Fitting a nanobody to a head-to-tail stopper protein

How do you bind a surface that is part grease and part charge? Our target, the head-to-tail stopper from Acrocarpospora macrocephala, presents aromatic and aliphatic side chains right beside a strand carrying both acids and bases. A partner has to cover the nonpolar groups while leaving the polar ones with either water or something equally good to bond to. Our binder is a nanobody, and every structure and binding effect we discuss is predicted by computation rather than measured.

Here is the target: MAGLPEIWLVHEVQVEPFAGAGAYGDTFGPAVTRAGFMEEKRRKIRDKNGAEVVSNSTFYTQLDHVADFPVGSRVAYAGRVSKVLTADRHDGAGLPLPSHLEVYLQ

And here is the starting nanobody: QVQLVESGGGLVQAGDSLRLSCAASGRTSSILLLGWFRQAPGKERERVASIDISSGRTDYADSVKGRFTISRDNAKRTLYLQMNTLKPEDTAVYYCAALLRGMLTYWGQGTQVTVSS

The two are predicted to dock like this:
């Protein structure tokens, strides 16, 4: 199934994928640039433990970028850095819906 | 589902202004982005301008910055494109489009704009 139409992917982020916790804090992989659409809207979501948290924005991007956005990754956009709260896969298989990734940001 | 109907196209001379309208109906509460696109003969469809519904943030193609303005009237569910200082290069079929939650795109039928030199 085709991904998001590129005509809508008008924003870019830099993402440093979370690579693990160490003795002196979290570690991150190299930054990569990914195109998408940044929706600036607060939402209540549930984290991996089922607790309610507030997301301040959602970055919509192609599904095949999922490995760049593990929980705890750092996303730079518009001069700010946000932490990935969760990244939800939306697979459009079997329907005429675009496959995509929804990245919820702190 | 969403229906989009464009109007306001026509034949004008270089330097003239023209205002396009796009009436939206149906489940318009699911729209994330509205935009104007255009397709000239023998060319691929290109984005002209878009507006983010929740923030009001607008984006423009470089070729139209300073000349075109996208706006909307929420009460009338209408998207506008004000086109000033028109050039023959602006000749195209102009389409209104909506990106909905779930990432589906709906298109209008298009309206022809022709700018003579």
């Amino acid at each position: 199934m085709a991904g998001l139409p590129e005509i809508w992917l008008v924003h870019e982020v830099q993402v440093e994928p979370f690579a693990g916790a160490g003795a002196y804090g979290d570690t991150f992989g190299p930054a990569v640039t990914r195109a998408g659409f940044m929706e600036e809207k607060r939402r209540k979501i549930r984290d991996k433990n089922g607790a309610e948290v507030v997301s301040n924005s959602t970055f919509y991007t192609q599904l095949d970028h999922v490995a760049d956005f593990p929980v705890g990754s750092r996303v730079a956009y518009a001069g700010r850095v946000s932490k990935v709260l969760t990244a939800d896969r939306h697979d459009g298989a079997g329907l005429p819906l675009p496959s995509h990734l929804e990245v919820y940001l702190q | 589902q969403v229906q989009l109907v464009e109007s306001g196209g026509g034949l004008v001379q270089a330097g003239d202004s023209l205002r396009l309208s796009c009436a939206a109906s149906g489940r318009t509460s699911s729209i994330l982005l509205l935009g104007w696109f255009r397709q000239a003969p023998g060319k691929e469809r290109e984005r002209v301008a878009s507006i983010d519904i929740s923030s009001g943030r607008t984006d423009y193609a470089d070729s139209v910055k300073g000349r075109f303005t996208i706006s909307r009237d929420n009460a009338k569910r209408t998207l506008y494109l004000q086109m000033n200082t028109l050039k023959p290069e602006d000749t195209a079929v102009y389409y209104c489009a909506a990106l909905l939650r779930g990432m589906l795109t709906y298109w209008g039928q298009g309206t022809q704009v022709t700018v003579s030199s």

We number sequentially along each chain, without an antibody numbering scheme. At the start, the target's Trp8 is surrounded by the binder's Leu33 from CDR1, Phe37 from the framework, and Ala97, Leu99 and Thr105 from CDR3. The target has a Phe37 too, so I will always say whose I mean. Mutations are always in the binder, and each variant is built from and compared with the best design so far, which I call the template.

We begin by checking glutamate in place of Asp52 and serine in place of Ala97 in silico, and it looks like a wash. Residue 52, in CDR2, still touches the target's Phe37, and residue 97 still touches its Trp8. The binder's Arg57 gains hydrogen bonds to the target's His11 and Met38 backbone, but the longer acid approaches the target's Glu39. Those effects may cancel, and we keep the starting template.

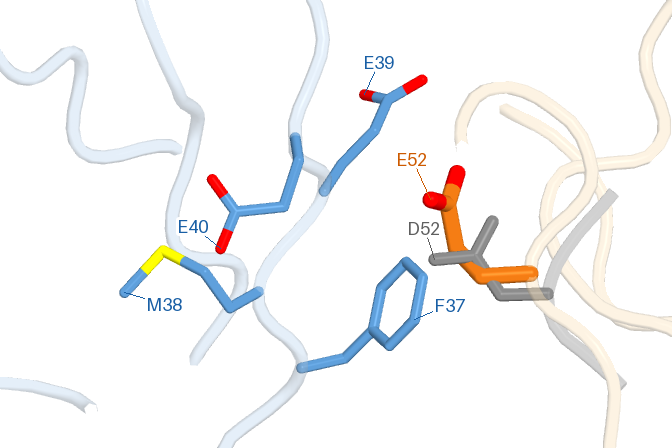
Glutamate in place of Asp52, with the old side chain in gray, the new one in orange, and target residues Phe37, Met38, Glu39 and Glu40 in blue. The close-ups each come from a single predicted structure, whose polar contacts are dashed; the text goes by what most predictions agree on, which may be fewer bonds.

Now we change the binder with arginine in place of Ser54 and glutamate in place of Arg101. The predicted outcome for binding is a decline. In the template, Ser54 of CDR2 only grazes the target's Glu39 and Glu40, while Arg101 of CDR3 forms a salt bridge with that Glu39. Reversing the charge at 101 could turn attraction into repulsion, but the variant cannot be placed reliably on the target, so that remains a guess.

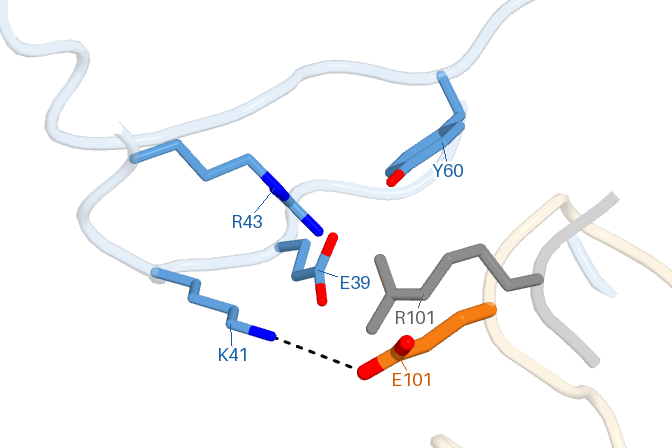
Glutamate in place of Arg101, with the target's Glu39, Lys41, Arg43 and Tyr60.

With aspartate in place of Ser54 and phenylalanine in place of Leu99, the predicted affinity falls. Again there is no trustworthy structure. An acid at 54 might be repelled by the target's Glu39 and Glu40, or a ring might fit poorly where leucine meets the target's Trp8. This pair cannot tell us which.

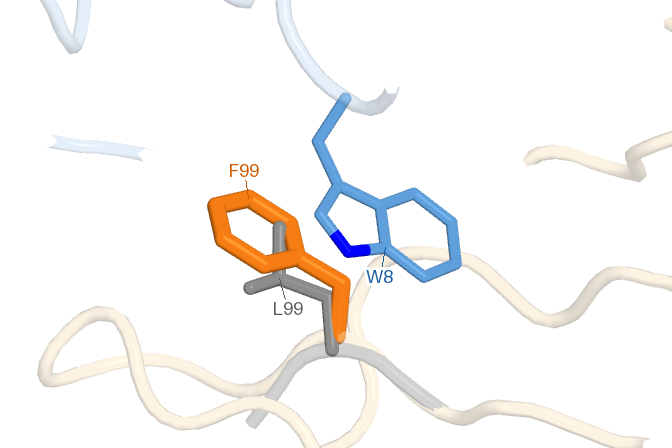
Phenylalanine in place of Leu99, with the target's Trp8.

Following the introduction of phenylalanine in place of both Leu99 and Met103, the modelled complex is far more stable. Where Leu99 meets only the target's Trp8, Phe99 also reaches the target's Ile7 and Phe37. Phe103, also in CDR3, keeps methionine's contacts with the target's Leu4, Tyr60, Pro98 and His100 and adds Trp8. The binder shifts, and its Leu33, Phe37 and Ala97 come away from Trp8. Broad, rigid rings plausibly cover this nonpolar surface better, though we cannot divide the credit here. This variant becomes the template.

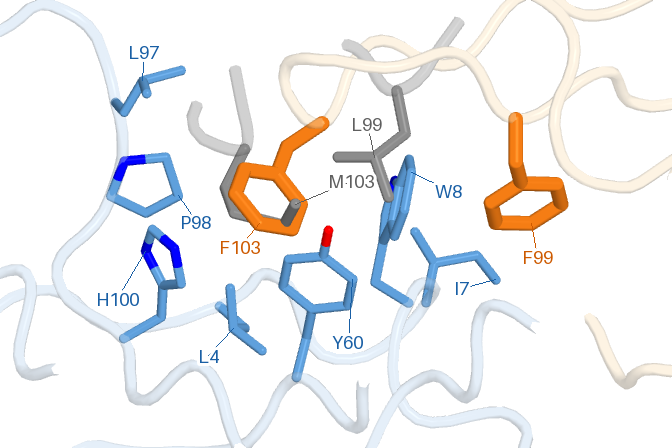
Phenylalanine in place of Met103 and Leu99, with the target's Leu4, Ile7, Trp8, Tyr60, Leu97, Pro98 and His100.

We check alanine in place of Leu33 in silico, and it looks like a major upgrade. Leucine in the template touches only the target's Phe37, yet the smaller alanine touches both that ring and the target's Trp8. The binder moves again: its own Phe37 returns to Trp8 and its Asp52 settles against the target's His11 and Phe37, although its Phe99 leaves the target's Ile7. My reading is that leucine holds the surfaces apart and trimming it lets them close. We carry Ala33 forward with both new phenylalanines.

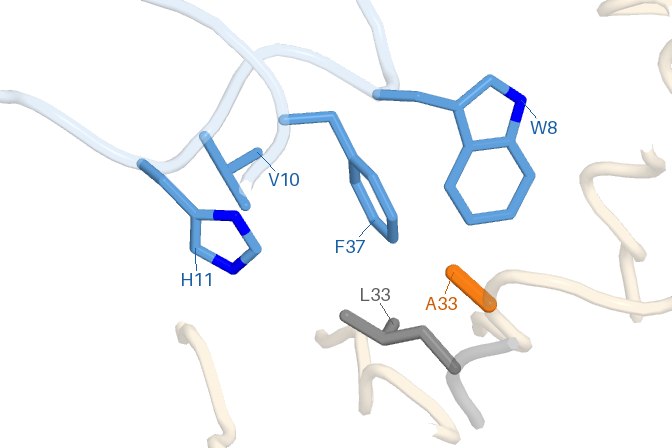
Alanine in place of Leu33, with the target's Trp8, Val10, His11 and Phe37.

The next change puts leucine in place of both Phe99 and Arg101. The computed result is a steep decline in binding. Leu99 holds on to the target's Trp8 and Phe37 but misses its Pro5, which the ring reaches in this template. Leu101 gives up the salt bridge to the target's Glu39 and finds no lasting partner. Either loss could matter, and the template stands.

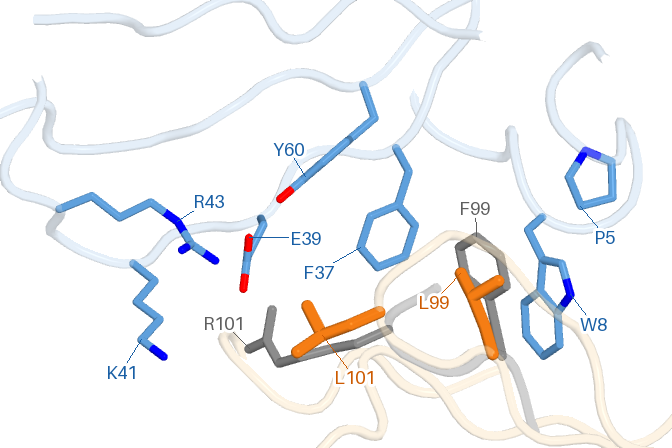
Leucine in place of Phe99 and Arg101, with the target's Pro5, Trp8, Phe37, Glu39, Lys41, Arg43 and Tyr60.

With glutamate in place of Asp59 and leucine in place of Phe103, the expected affinity drops sharply. The contacts do not explain it. Residue 59, in CDR2, still lies against the target's Val10, and residue 103 keeps the same neighbours. Perhaps leucine fills the space less well than a flat ring, but the longer acid may also contribute.

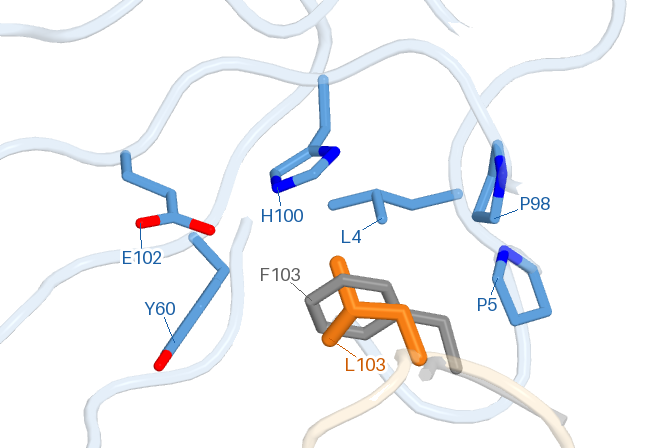
Leucine in place of Phe103, with the target's Leu4, Pro5, Tyr60, Pro98, His100 and Glu102.

After we put valine in place of Phe99 and aspartate in place of Thr105, the complex is predicted to be much less stable. Valine retains the target's Trp8 but loses the target's Pro5 and Phe37. Aspartate preserves threonine's hydrogen bond and packing with Trp8, though a charge beside that ring may be costly to strip of water. Both mutations are suspects.

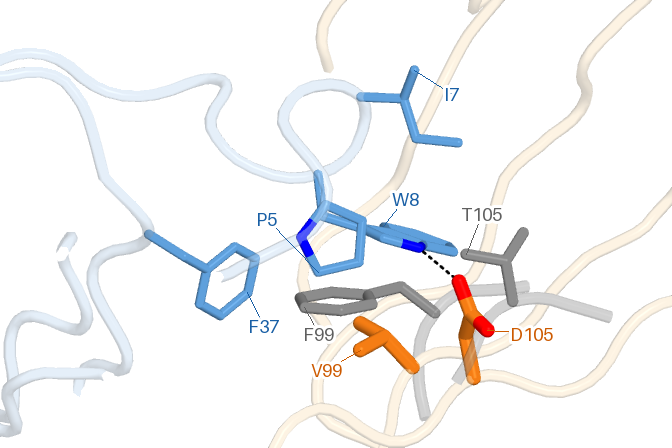
Valine in place of Phe99 and aspartate in place of Thr105, with the target's Pro5, Ile7, Trp8 and Phe37.

We test phenylalanine in place of Leu34 and isoleucine in place of Gly102 computationally, and it looks like a severe downgrade. In the template, Leu34 of CDR1 hardly meets the target's Trp8, and Gly102 of CDR3 just brushes its Leu97 and Pro98. No dependable arrangement emerges for the variant, so contacts offer no explanation. The added bulk might disturb the nanobody's own shape.

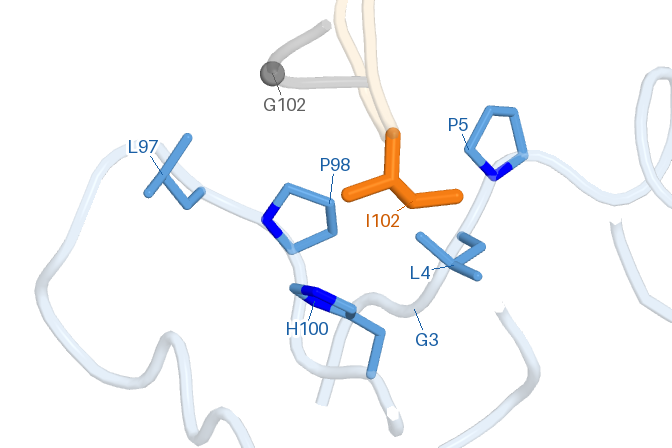
Isoleucine in place of Gly102, laid onto the template's pose, with the target's Gly3, Leu4, Pro5, Leu97, Pro98 and His100.

Another change is made: glycine in place of Ser54 and valine in place of Phe103. Predicted binding suffers a large decline. In this template Ser54 rests against the target's Glu39 and Glu40 and hydrogen-bonds to the Glu40 backbone, and glycine keeps none of that. Valine retains the neighbours of Phe103 but has less surface to offer them, while the binder's Phe99 slips off the target's Pro5. The cost could come from either site.

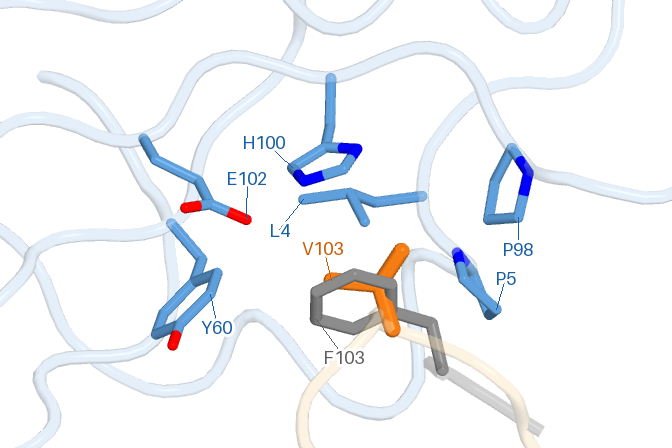
Valine in place of Phe103, with the target's Leu4, Pro5, Tyr60, Pro98, His100 and Glu102.

With valine in place of Ala98 and aspartate in place of Arg101, the computed affinity falls a long way. Ala98 of CDR3 has only glancing contact with the target's Trp8, whereas Arg101 pairs with its Glu39. The variant's position is uncertain, as it is with glutamate at 101. That suggests an acid is unwelcome here, even with the target's Lys41 and Arg43 nearby, but each acid comes with a second mutation.

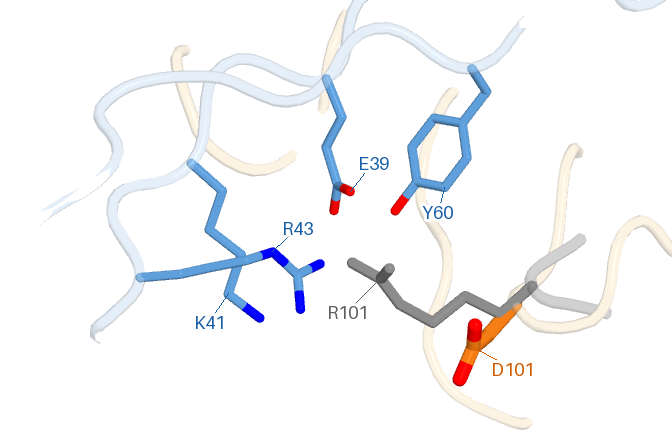
Aspartate in place of Arg101, with the target's Glu39, Lys41, Arg43 and Tyr60.

Following a single mutation, leucine in place of Phe99, the modelled complex is far less stable. Leucine again keeps the target's Trp8 and Phe37 and loses its Pro5. The binder's Phe103 picks up the target's Pro5 and Phe37 but leaves its His100. Here position 99 is isolated, so we can say that its phenylalanine matters in this template, probably both for its reach and for keeping Phe103 in position.

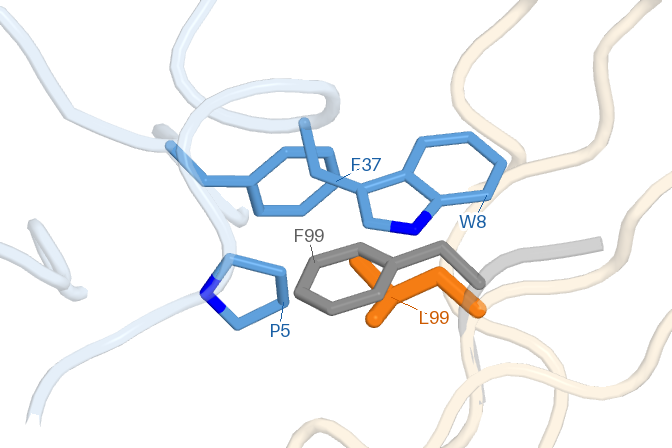
Leucine in place of Phe99, with the target's Pro5, Trp8 and Phe37.

We check glutamine in place of Gly102 in silico, and binding looks about the same. Like glycine, glutamine only skims the target's Leu97 and Pro98. So this position can accept a flexible polar side chain, apparently without profiting from it. The template keeps its glycine.

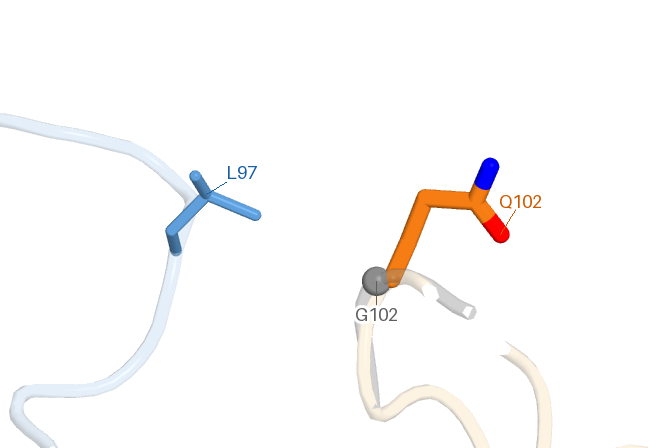
Glutamine in place of Gly102, with the target's Leu97.

Now the change is threonine in place of Phe99, and the predicted outcome is a decline in binding. Threonine touches the target's Trp8 but falls short of the target's Pro5 and Phe37, which fits the argument about reach. Meanwhile the binder's Arg101 trades the target's Glu39 for a salt bridge with its Glu102 and a hydrogen bond to its Tyr60. That rearrangement may be why the penalty is milder than with leucine.

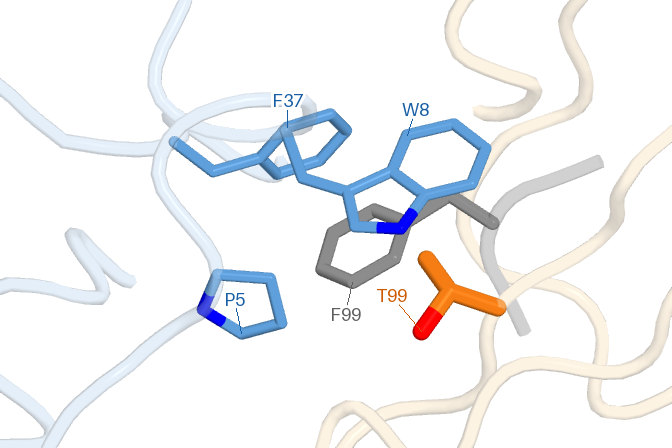
Threonine in place of Phe99, with the target's Pro5, Trp8 and Phe37.

With valine in place of Leu34 and threonine in place of Gly35, the predicted affinity falls steeply. Both original CDR1 residues are at the very edge of contact with the target's Trp8, and neither replacement holds a contact at all. The binder shifts, bringing its Leu32 onto Trp8 but pulling its Ala33 and Phe37 off. The damage therefore seems indirect, arising from how the nanobody sits around the tryptophan.

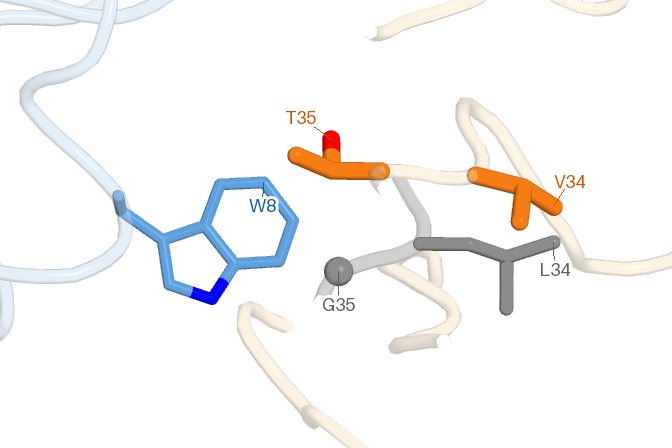
Valine in place of Leu34 and threonine in place of Gly35, with the target's Trp8.

After we put tyrosine in place of Arg57 and leucine in place of Gly102, the complex is expected to be much less stable. In the template, Arg57 of CDR2 lies against the target's Tyr77 and hydrogen-bonds to it. Losing that could hurt, but we have no credible placement of the variant to inspect. Since glutamine is tolerated at 102, the mere loss of glycine is an unlikely cause, though leucine may bring problems of its own.

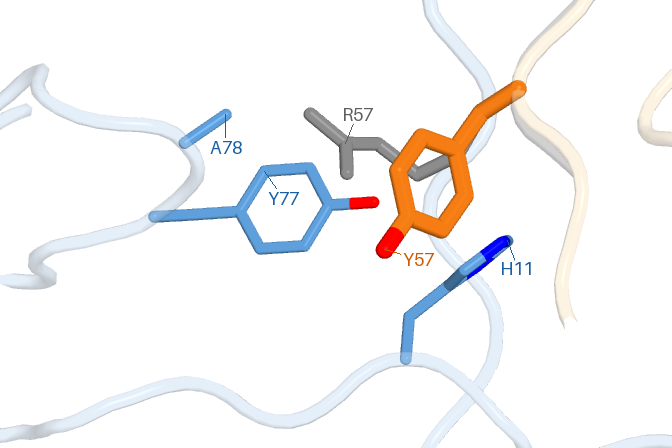
Tyrosine in place of Arg57, laid onto the template's pose, with the target's His11, Tyr77 and Ala78.

We try tyrosine in place of Thr105 in silico, and it looks like a large downgrade. Threonine both touches the target's Trp8 and hydrogen-bonds to it, whereas tyrosine lies against the target's Pro5 and Ile7. The backbone of the binder's Leu100 picks up a hydrogen bond to Trp8, but the binder's Ala33 and Phe37 lose hold of that residue. A ring here seems too big for the close fit around the tryptophan.

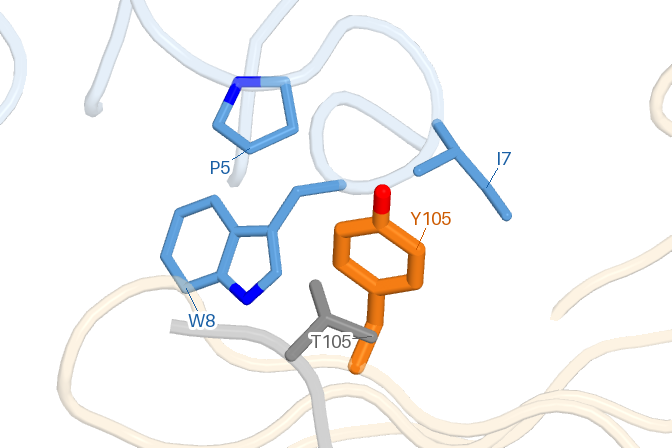
Tyrosine in place of Thr105, with the target's Pro5, Ile7 and Trp8.

We make a change in CDR2: threonine in place of Asp52. The predicted outcome for binding is an improvement. Threonine keeps aspartate's contacts with the target's His11 and Phe37 and adds a hydrogen bond to that histidine. The binder's Arg57 now touches His11 too, and its Asp59 hydrogen-bonds to it. A small, neutral side chain with a hydroxyl and a methyl group plausibly suits this border between polar and nonpolar surface. Thr52 joins the template.

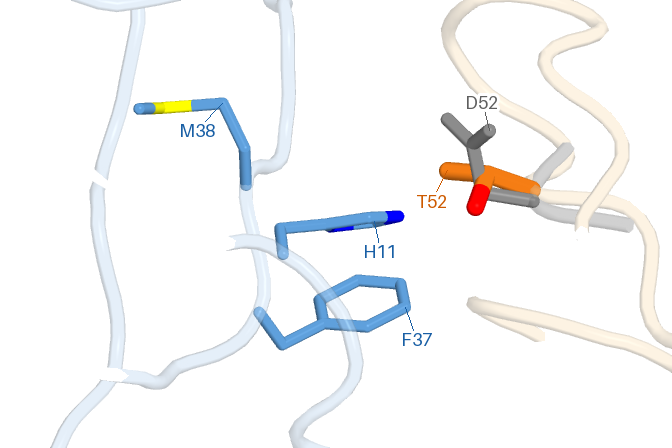
Threonine in place of Asp52, with the target's His11, Phe37 and Met38.

With lysine in place of Thr52, the modelled affinity falls sharply. Lysine forms a salt bridge with the target's Glu40 and hydrogen bonds to its Tyr77 and Met38 backbone. But it gives up the hydrogen bond to the target's His11 and the contact with the target's Phe37, and the binder moves so that its Ala33 and Phe37 leave Trp8. The new polar contacts apparently cannot pay for that disruption.

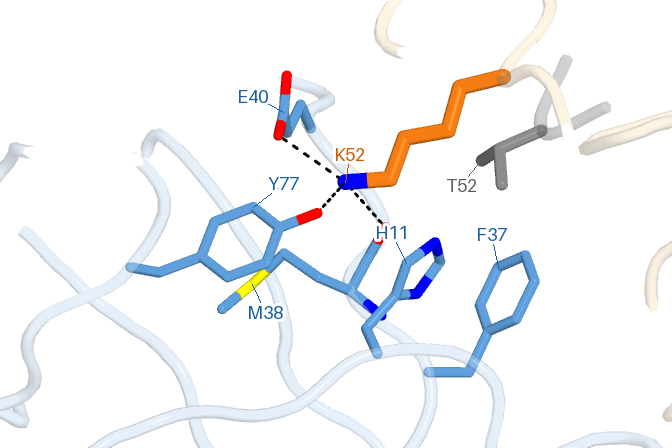
Lysine in place of Thr52, with the target's His11, Phe37, Met38, Glu40 and Tyr77.

The best design overall, then, has alanine in place of Leu33, threonine in place of Asp52, and phenylalanine in place of both Leu99 and Met103. It is predicted to bind far better than the starting nanobody, and its interface is modelled with confidence.

Here is its sequence: QVQLVESGGGLVQAGDSLRLSCAASGRTSSILALGWFRQAPGKERERVASITISSGRTDYADSVKGRFTISRDNAKRTLYLQMNTLKPEDTAVYYCAAFLRGFLTYWGQGTQVTVSS

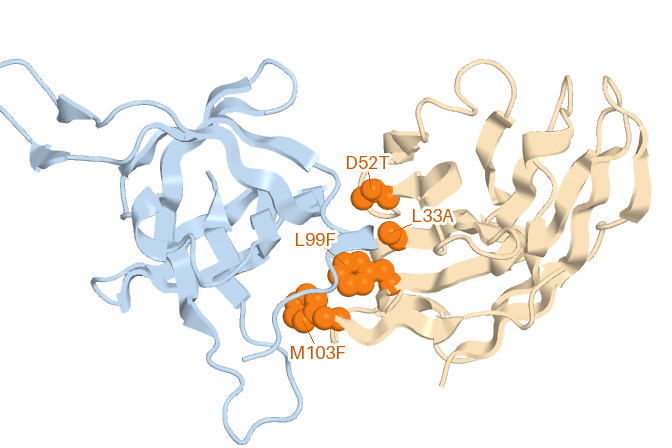
The whole final complex, with the target in pale blue, the binder in pale orange, and the side chains that differ from the start as orange spheres.

So what does this target want? Above all, the predictions favor a close fit around its Trp8. On the binder, that means a small alanine at 33, a phenylalanine at 99 spanning the target's Pro5, Trp8 and Phe37, and a compact hydrogen-bonding threonine at 105, with framework Phe37 and Trp107 covering the target's Ile7. They also lean toward phenylalanine at 103, against the target's Leu4, Tyr60, Pro98 and His100, although that position is never mutated alone.

Around this core, they favor a small, neutral hydrogen-bonding residue at binder position 52, facing the target's His11. On the weaker evidence of paired mutations, they favor keeping the binder's Ser54, Arg57 and Arg101 for the target's Glu40, Tyr77 and Glu39, respectively. They argue against shrinking the rings at 99 and 103, placing an acid at 101, putting a bulky ring at 105 or a long cation at 52, and disturbing 34 and 35. And they warn against any new contact that comes at the price of the fit around the target's tryptophan.